# Side-chain substitutions in a minibinder against YbeY

The starting design is a 94-residue minibinder that lays its β-strands against helices and a loop of the endoribonuclease YbeY from a Bdellovibrionales bacterium. All structures and binding effects here are model predictions, and experiments might show something different.

Target sequence: MKIEFINNSSVSIPKKYLQQSLKIFLKLLVKKRKDIDFKNLELSLVFLDPLAAKKINKKYRNKNYATDVLSFTSMPPALGELIMCPQVLKEQAKEQKHSFRTEVLYMTIHGILHLLGYEHENDAQKAKEMLSLQEELFTKTLQKLVFLK

Starting binder sequence: LSKLVRRALDKLDKEVPVDNIRSAILELVILPSVTDQAVKDAANIVAKYFENGGNYGLDVVTDADLDGENLLAIFARKKSGEAVTVREAGKVND

This is the structural model for those sequences.
């Protein structure tokens, strides 16, 4: 999968960290989804400031606030686009008591699963299954990235 | 910083016995004023806790924008595969 990074925000993005961690994540995801040919898929990660993110959230979700992530699917070869607001993610990282780069990774993994058709809003059983998979892949990615034993 | 680590590990121990942990990643987010010795002391507490347990890693991140508290998140997996997360905050004078 080819991943494009587009930072149109005032916040510095941990691009190198994300490239490394998402490479590990995708290797794990390929093992879970052997039915998908990830090689030819393309993904865009777009980072916007709160005002720009609020405008998109209002236009496409009819909500008047900046949200942490929006996902937009596309036709193959494009998997889709994830639009994230780093300022919101910084605040969420503090609330979750972990680093900004960890929050960005978590939300990127979440957004990728959404683009692959996993859902968490319309069915409590499917929401539980998505969350379980997300936590498994996230934790395994961190373990492979940061191993100090 | 050691009090923060002990509180977080106590919470983790209540959720899952250490011998039932397959792996854990601890992320410690600290103010720049935290000394290297304080980090070393905290790391030794983590190492001792996991000496008879599963694999672990400790990641230390410095953040000048913290609101006067150091942060610790523990992302653990049970041997069953189930995820367990613990989150704690601690003041500089812990």
């Amino acid at each position: 999968m080819k991943i494009e990074f587009i930072n149109n925000s005032s916040v510095s993005i941990p691009k190198k960290y994300l490239q490394q961690s998402l490479k590990i994540f995708l290797k794990l995801l390929v093992k879970k989804r052997k039915d998908i040919d990830f090689k030819n898929l393309e993904l865009s990660l777009v980072f916007l400031d709160p005002l720009a993110a609020k405008k998109i959230n209002k236009k496409y979700r009819n909500k008047n606030y900046a949200t942490d992530v929006l996902s937009f699917t596309s036709m193959p070869p494009a998997l889709g686009e994830l639009i994230m607001c780093p300022q919101v993610l910084k605040e969420q990282a503090k609330e979750q008591k972990h680093s900004f780069r960890t929050e960005v990774l978590y939300m990127t993994i979440h957004g990728i699963l959404h683009l692959l058709g996993y859902e968490h809003e319309n069915d409590a059983q499917k929401a539980k299954e998505m969350l379980s998979l997300q936590e498994e892949l996230f934790t395994k990615t961190l373990q492979k990235l940061v191993f100090l034993k | 910083l050691s009090k923060l680590v002990r509180r977080a590990l106590d919470k983790l121990d209540k959720e899952v016995p250490v011998d039932n942990i397959r792996s854990a990643i601890l992320e410690l987010v600290i103010l720049p004023s935290v000394t290297d010795q304080a980090v070393k002391d905290a790391a030794n507490i983590v190492a001792k806790y996991f000496e008879n347990g599963g694999n672990y890693g400790l990641d230390v991140v410095t953040d000048a924008d913290l609101d006067g508290e150091n942060l610790l998140a523990i992302f653990a997996r049970k041997k069953s595969g189930e995820a367990v997360t613990v989150r704690e905050a601690g003041k500089v004078n812990d």

The binder's Glu27, Val29, Val61, Leu71, Arg87 and Ala89 meet the target stretch from Gln96 to Ser99. Its Ile25, Phe75 and Arg77 lie against the target helix carrying Thr139, Leu142 and Gln143, and its Asp59 pairs with target Arg101. Each variant is made from the best design so far and compared with it, and every substitution is in the binder.

## 1. Glu51 to Lys

What follows from changing Glu51 to Lys, reversing a charge in a loop?

Computed binding stays about the same, and Glu51 remains. Neither side chain makes steady contact with the target, which probably explains the tolerance. Elsewhere, binder Asp67 gains a salt bridge to target Lys94, while binder Ile25 loses touch with target Leu142.

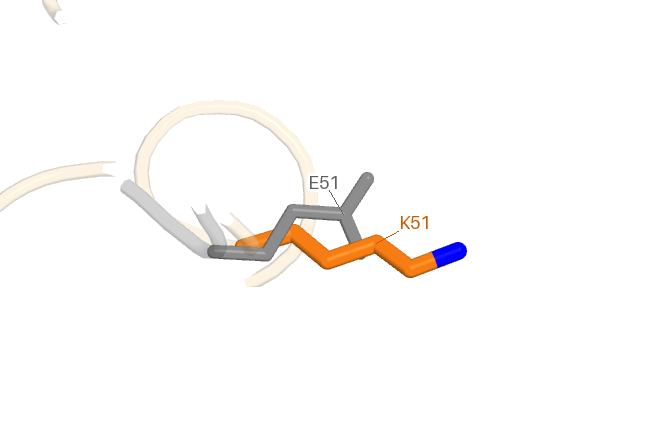
Glu51 to Lys, with the old side chain gray and the new one orange; target residues, blue in close-ups, are too distant to appear here. In every panel, a dashed line is a polar contact in that particular model; the description keeps to bonds found in a majority of the models.

## 2. Glu27 to Ile and Phe75 to Tyr

How does a variant with Glu27 to Ile in strand 1 and Phe75 to Tyr in strand 3 fare?

It underperforms badly in silico, with no reliable placement on the target, and is dropped. Glu27 hydrogen-bonds to target Ser99 and Thr102, which the Ile side chain cannot do. Phe75 nestles against target His98, Thr102, Phe138 and Leu142, where an added hydroxyl may be hard to accommodate. Either substitution could be responsible.

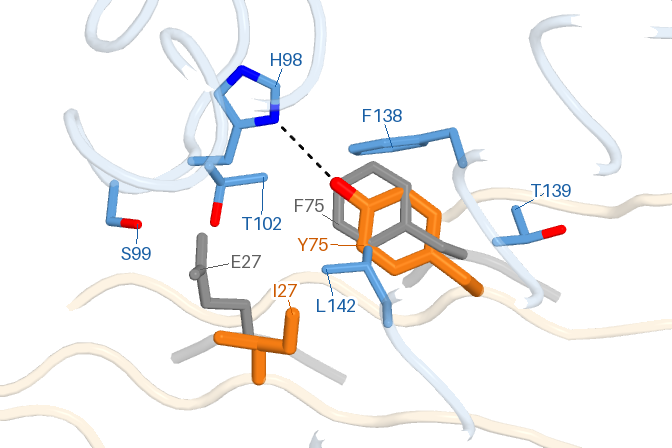
Glu27 to Ile and Phe75 to Tyr, with target His98, Ser99, Thr102, Phe138 and Leu142.

## 3. Ala89 to Gln

What happens on changing Ala89 to Gln in strand 4?

Computed binding holds level, so Ala89 stays. Ala rests against target Lys97, and Gln keeps that contact while adding a hydrogen bond to it. The new bond may only offset the cost of ordering a longer side chain and stripping away its water.

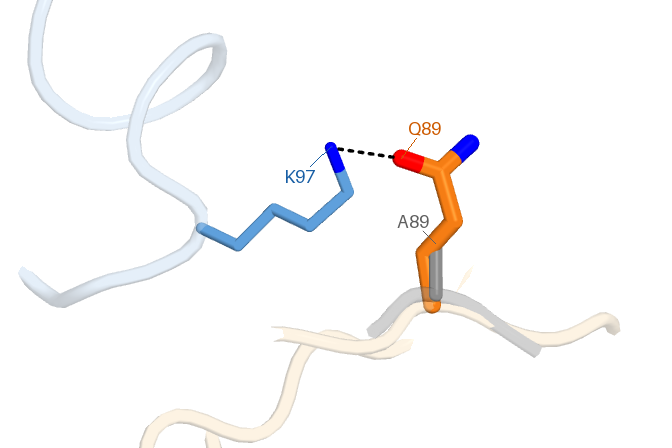
Ala89 to Gln, beside target Lys97.

## 4. Ala73 to Gly and Arg77 to Gln

What is the effect of Ala73 to Gly with Arg77 to Gln, both in strand 3?

Computed binding goes down sharply, the complex becomes uncertain, and neither is kept. Ala73 only grazes target Lys97 and His98, but Gly tends to destabilize strands. Arg77 lies against target Thr139, near the like-charged Lys140, so Gln might ease repulsion while sacrificing packing. The two effects cannot be separated.

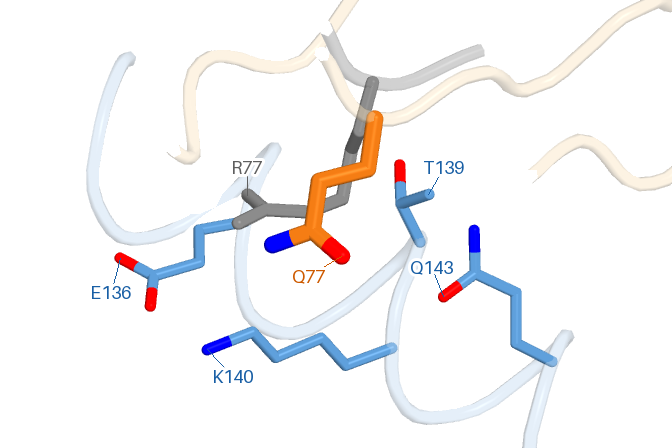
Arg77 to Gln, with target Glu136, Thr139, Lys140 and Gln143.

## 5. Tyr56 to Glu and Val61 to Asn

How does strand 2 respond to Tyr56 to Glu together with Val61 to Asn?

The variant heavily underperforms in silico and is discarded, its position on the target unresolved. Tyr56 has no lasting target contact, while Val61 sits against target Ser99. Both replacements are more polar and less suited to strands, so the cause could lie in the binder's fold as well as the interface.

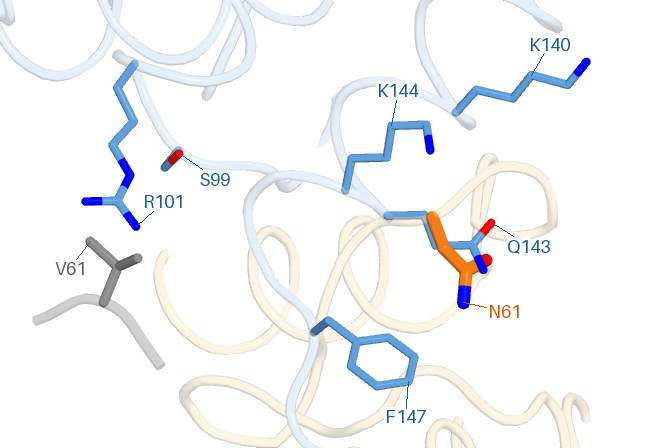
Val61 to Asn, overlaid on the earlier design's pose, with target residues including Ser99 and Arg101.

## 6. Asp67 to Phe

What does Asp67 to Phe, in a loop, do?

Computed binding goes down, with no dependable docked structure, and Asp67 stays. It has no steady target contact in the starting design, so lost contacts do not explain the result. Its salt bridge to target Lys94 in the first variant does suggest that an acid suits this spot better than a hydrophobic ring.

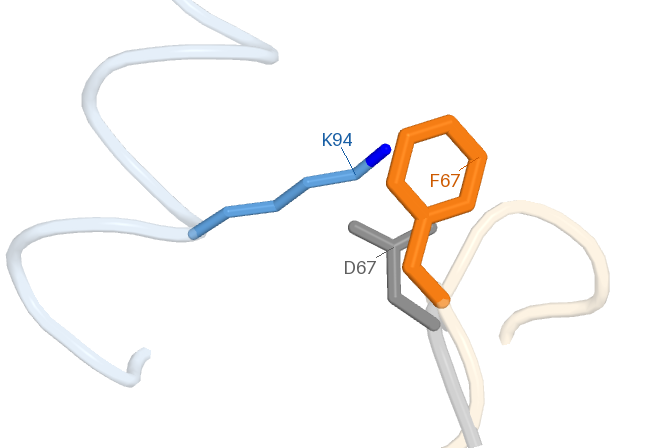
Asp67 to Phe, near target Lys94.

## 7. Asp65 to Ser and Arg87 to Phe

What comes of pairing Asp65 to Ser, in the same loop, with Arg87 to Phe in strand 4?

Computed binding goes down steeply, no trustworthy arrangement emerges, and the pair is set aside. Asp65 makes a backbone hydrogen bond to target Lys94. Arg87 lies along target Gln96 and Lys97 and hydrogen-bonds to Gln96 and His98. Phe cannot supply those bonds, a plausible cost, though Ser may also contribute.

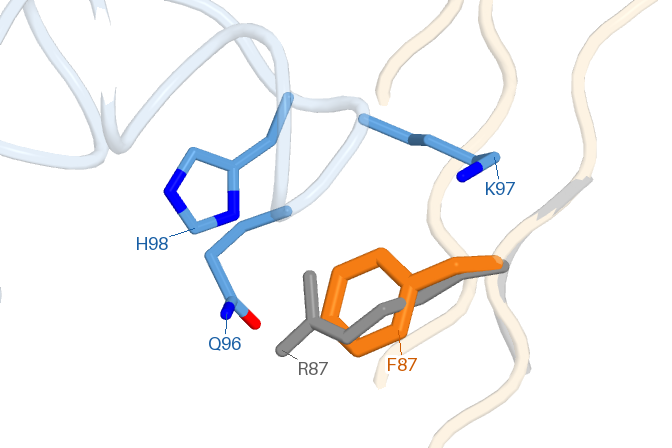
Arg87 to Phe, overlaid on the earlier design's pose, with target Gln96, Lys97 and His98.

## 8. Asp65 to His

How does Asp65 to His perform on its own?

It underperforms by a wide margin in silico, without a clear binding position, so Asp65 is retained. The backbone bond to target Lys94 does not itself require Asp. The small acid may instead shape the loop or complement the nearby target Lys90 and Lys94, and both replacements tried here remove its charge.

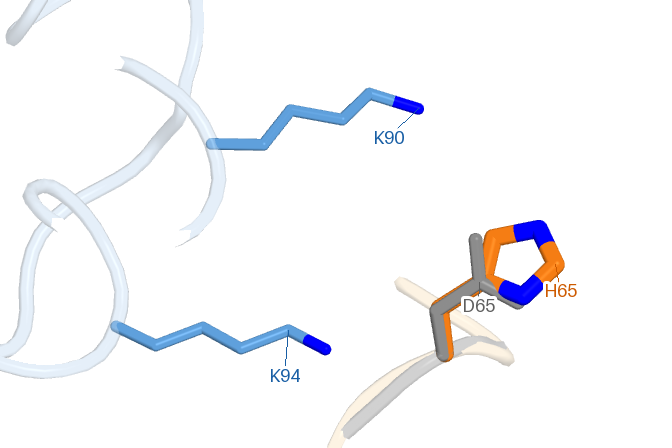
Asp65 to His, overlaid on the earlier design's pose, with target Lys90 and Lys94.

## 9. Asp59 to Glu

What results from Asp59 to Glu, which lengthens an acid in strand 2?

Computed binding goes up, making this the best design so far. Asp forms a salt bridge with target Arg101. Glu keeps it, adds one to target Lys149 and leans on target Val146, while binder Ile25 gains contact with target Phe147. The extra methylene seems to provide useful reach and some nonpolar surface.

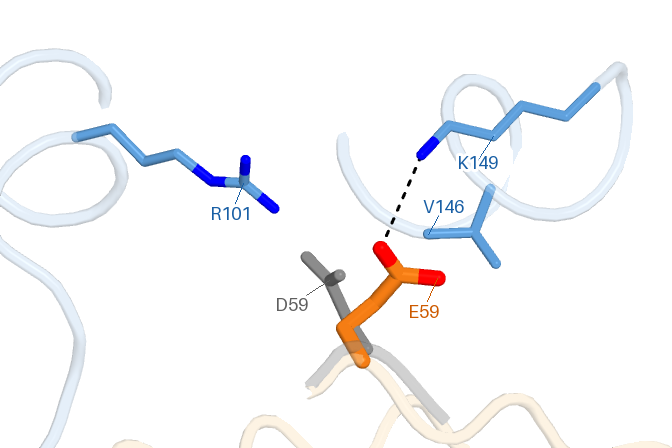
Asp59 to Glu, with target Arg101, Val146 and Lys149.

## 10. Glu27 to Pro and Glu59 to Lys

Where do Glu27 to Pro and Glu59 to Lys, in strands 1 and 2, leave the design?

Computed binding goes down drastically, with no convincing complex, and both glutamates stay. Pro cannot reproduce the hydrogen bonds to target Ser99 and Thr102, and it disrupts strands. Lys brings positive charge to where Glu59 pairs with target Arg101 and Lys149. Either could account for the fall.

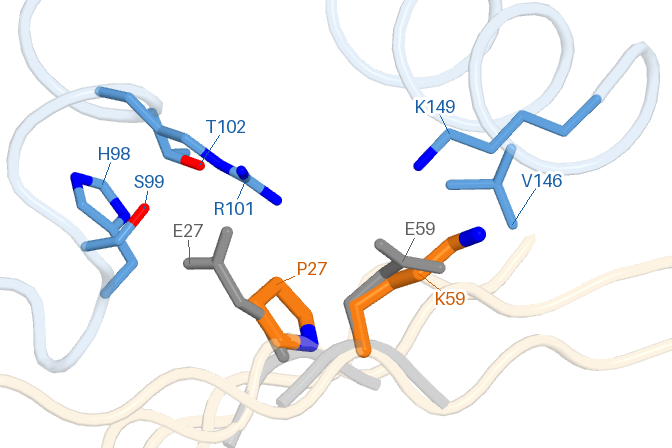
Glu27 to Pro and Glu59 to Lys, overlaid on the earlier design's pose, with target Ser99, Arg101, Thr102 and Lys149.

## 11. Glu59 to Asn

What about Glu59 to Asn, a shorter, neutral side chain?

This variant underperforms in silico, and Glu59 is kept. The salt bridges vanish, Asn merely brushes target Arg101 and Val146, and binder Ile25 loses its contact with target Phe147. Together with the Asp comparison, this suggests that the position benefits from both reach and negative charge.

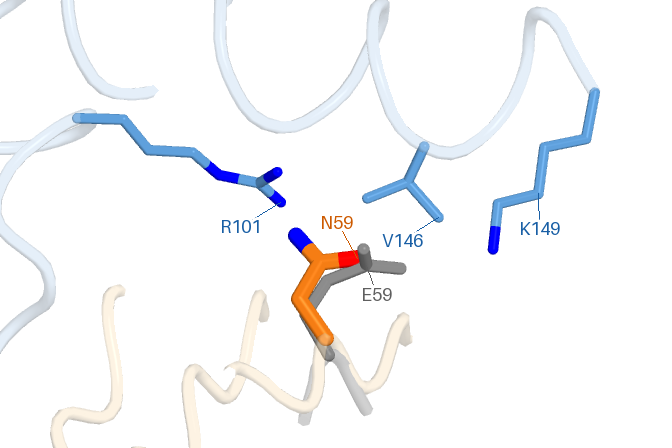
Glu59 to Asn, with target Arg101, Val146 and Lys149.

## 12. Ile25 to Leu

How does Ile25 to Leu, a change of branching in strand 1, turn out?

It outperforms the best design so far in silico and takes its place. Ile at this stage touches target Gln143, Val146 and Phe147, whereas Leu settles against Leu142 and Val146. Its shape may fit this hydrophobic patch better. The gain comes even though binder Glu59 loses its salt bridge to target Lys149.

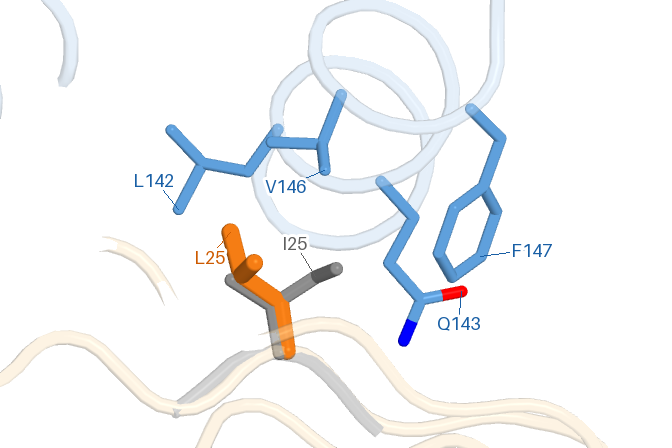
Ile25 to Leu, with target Leu142, Gln143, Val146 and Phe147.

## 13. Ala83 to Val

What does Ala83 to Val bring to strand 4?

Computed binding goes up, and Val83 is carried forward. Ala touches target Glu135, while Val rests on target Thr139, a helical turn along. Val probably packs well against the threonine's methyl group, and its preference for strands may also help.

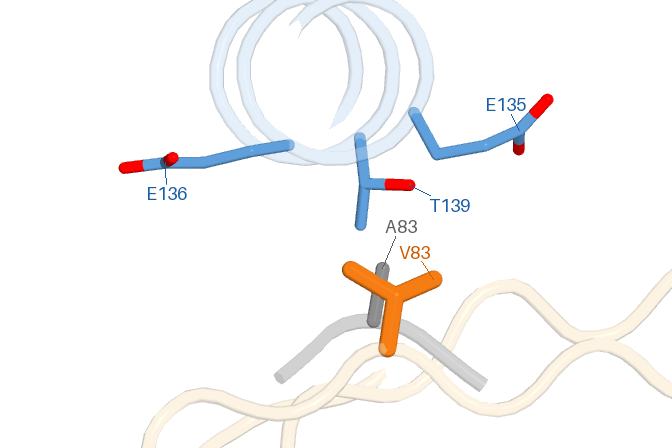
Ala83 to Val, with target Glu135, Glu136 and Thr139.

## 14. Arg77 to Leu

What happens with Arg77 to Leu in strand 3?

Computed binding goes down, so Leu is not adopted. Arg77 now stretches across target Thr139, Lys140 and Gln143, despite sharing the lysine's charge. Leu makes only glancing contact with Lys140 and Gln143, and a backbone hydrogen bond between binder Ala73 and target Lys97 disappears. The lost packing apparently outweighs any relief from repulsion.

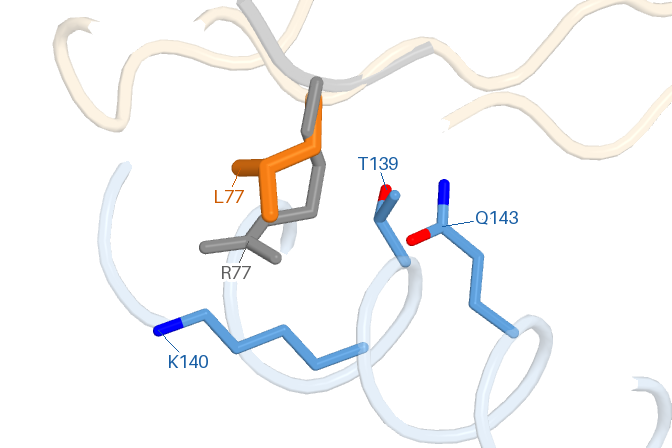
Arg77 to Leu, with target Thr139, Lys140 and Gln143.

## 15. Val61 to Thr and Arg77 to Tyr

How does Val61 to Thr in strand 2 fare alongside Arg77 to Tyr in strand 3?

The variant underperforms severely in silico, cannot be placed with confidence, and is dropped. Thr makes the side chain touching target Ser99 more polar, while Tyr puts a rigid ring where flexible Arg follows the target helix. Neither can be blamed individually.

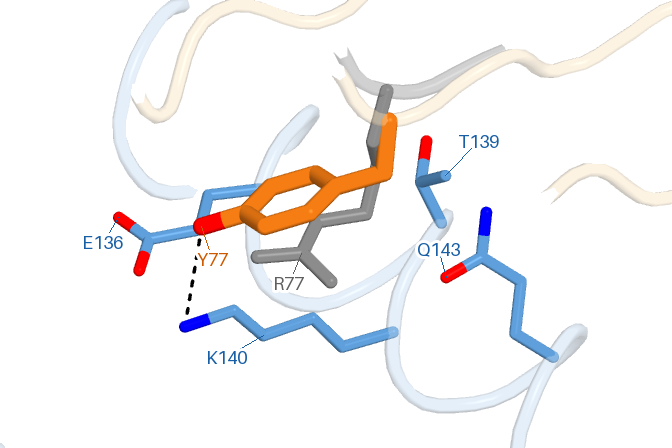
Arg77 to Tyr, with target Glu136, Thr139, Lys140 and Gln143.

## 16. Arg77 to Ile and Lys91 to Asn

What follows from Arg77 to Ile in strand 3 plus Lys91 to Asn in strand 4?

The variant outperforms in silico, and both substitutions are kept. Ile preserves contact with target Thr139 and Gln143 without putting a positive charge beside Lys140, a combination Leu does not achieve. Binder position 91 has no steady target contact before or after, so Ile is the likelier contributor, though it is not tested alone. The gain survives the loss of hydrogen bonds from binder Ala73 to target Lys97 and from binder Arg87 to target Gln96.

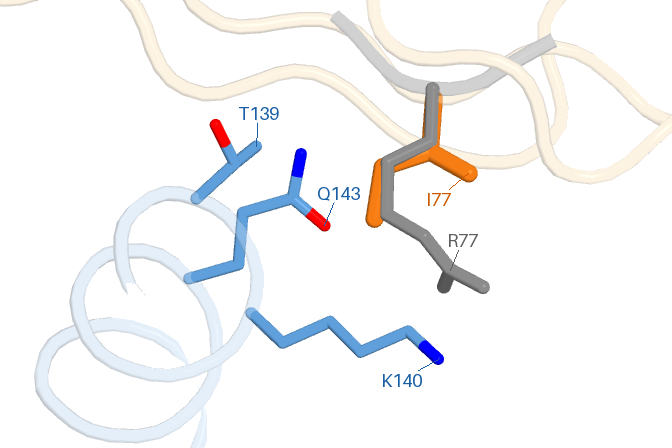
Arg77 to Ile, with target Thr139, Lys140 and Gln143.

## 17. Ala64 to Pro

How does the design respond to Ala64 to Pro in a loop?

Computed binding is essentially unchanged, and Ala64 stays. Neither residue has a lasting contact with the target, and the loop appears to accept proline's restricted backbone here.

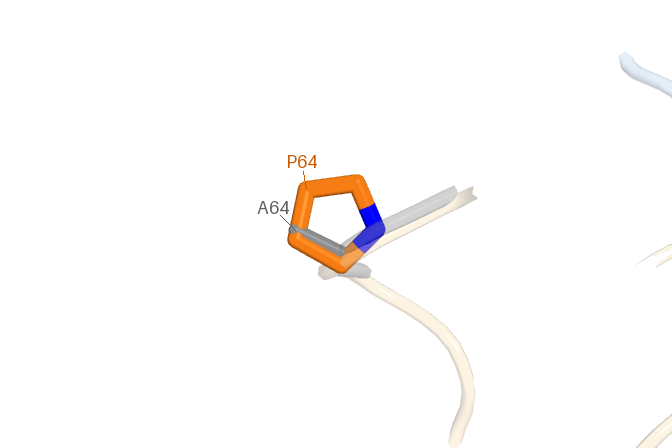
Ala64 to Pro, with no target residue close enough to be drawn.

## 18. Asp13 to Asn

What is the effect of Asp13 to Asn in helix 1?

The variant performs about equally in silico and is not carried forward. Neither side chain engages the target steadily. Binder Arg87 regains a hydrogen bond to target Gln96, with no evident benefit.

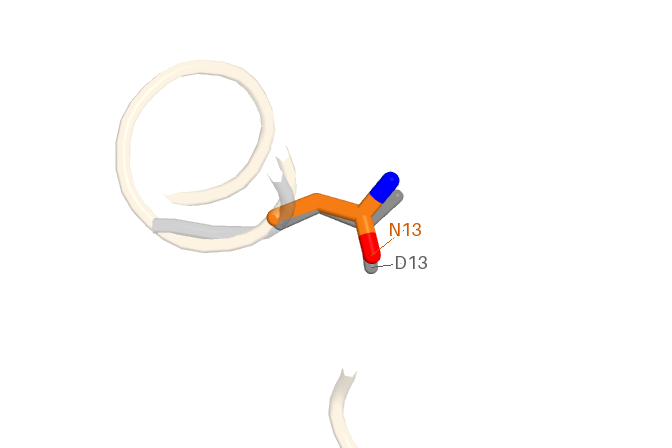
Asp13 to Asn, with no target residue near enough to appear.

## The overall best design

The best design is variant 16, which carries Ile25 to Leu, Asp59 to Glu, Arg77 to Ile, Ala83 to Val and Lys91 to Asn. It far outperforms the starting design in silico, and its interface is predicted with confidence.

Final binder sequence: LSKLVRRALDKLDKEVPVDNIRSALLELVILPSVTDQAVKDAANIVAKYFENGGNYGLEVVTDADLDGENLLAIFAIKKSGEVVTVREAGNVND

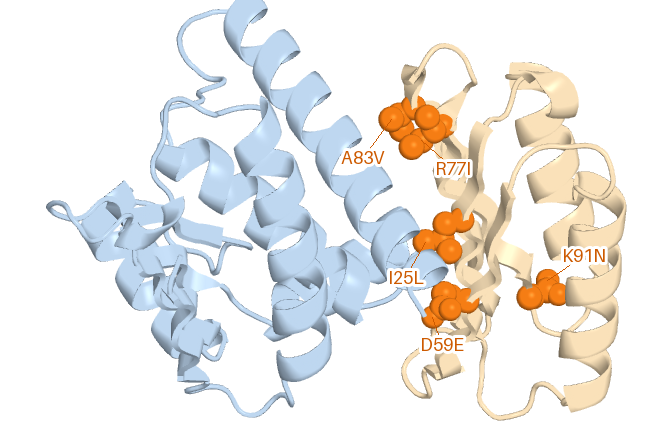
The final complex, with the target pale blue, the binder pale orange and side chains that differ from the start as orange spheres.

## What this target wants from a binder

Along the target helix from Thr139 to Val146, the predictions favor well-fitted hydrophobic side chains: binder Leu25 against Leu142 and Val146, Val83 against Thr139, and Ile77 against Thr139 and Gln143. Shape seems to matter, since Leu beats Ile at position 25 yet falls short of Arg at position 77.

They also favor acids facing the target's positive charges. In the final model, binder Glu59 pairs with target Arg101 and Lys149, Asp65 with target Lys90, and Asp67 with target Lys94.

Around the target stretch from Gln96 to Thr102, the predictions support keeping binder Glu27 and Arg87 for hydrogen bonds and Val61 and Phe75 for packing, although these are changed only in pairs.

The predictions argue against removing the acids at binder positions 59, 65 and 67 and, less certainly, against putting Gly or Pro in the contacting strands. The substitutions tried at binder positions 13, 51, 64 and 89 leave computed binding about where it was.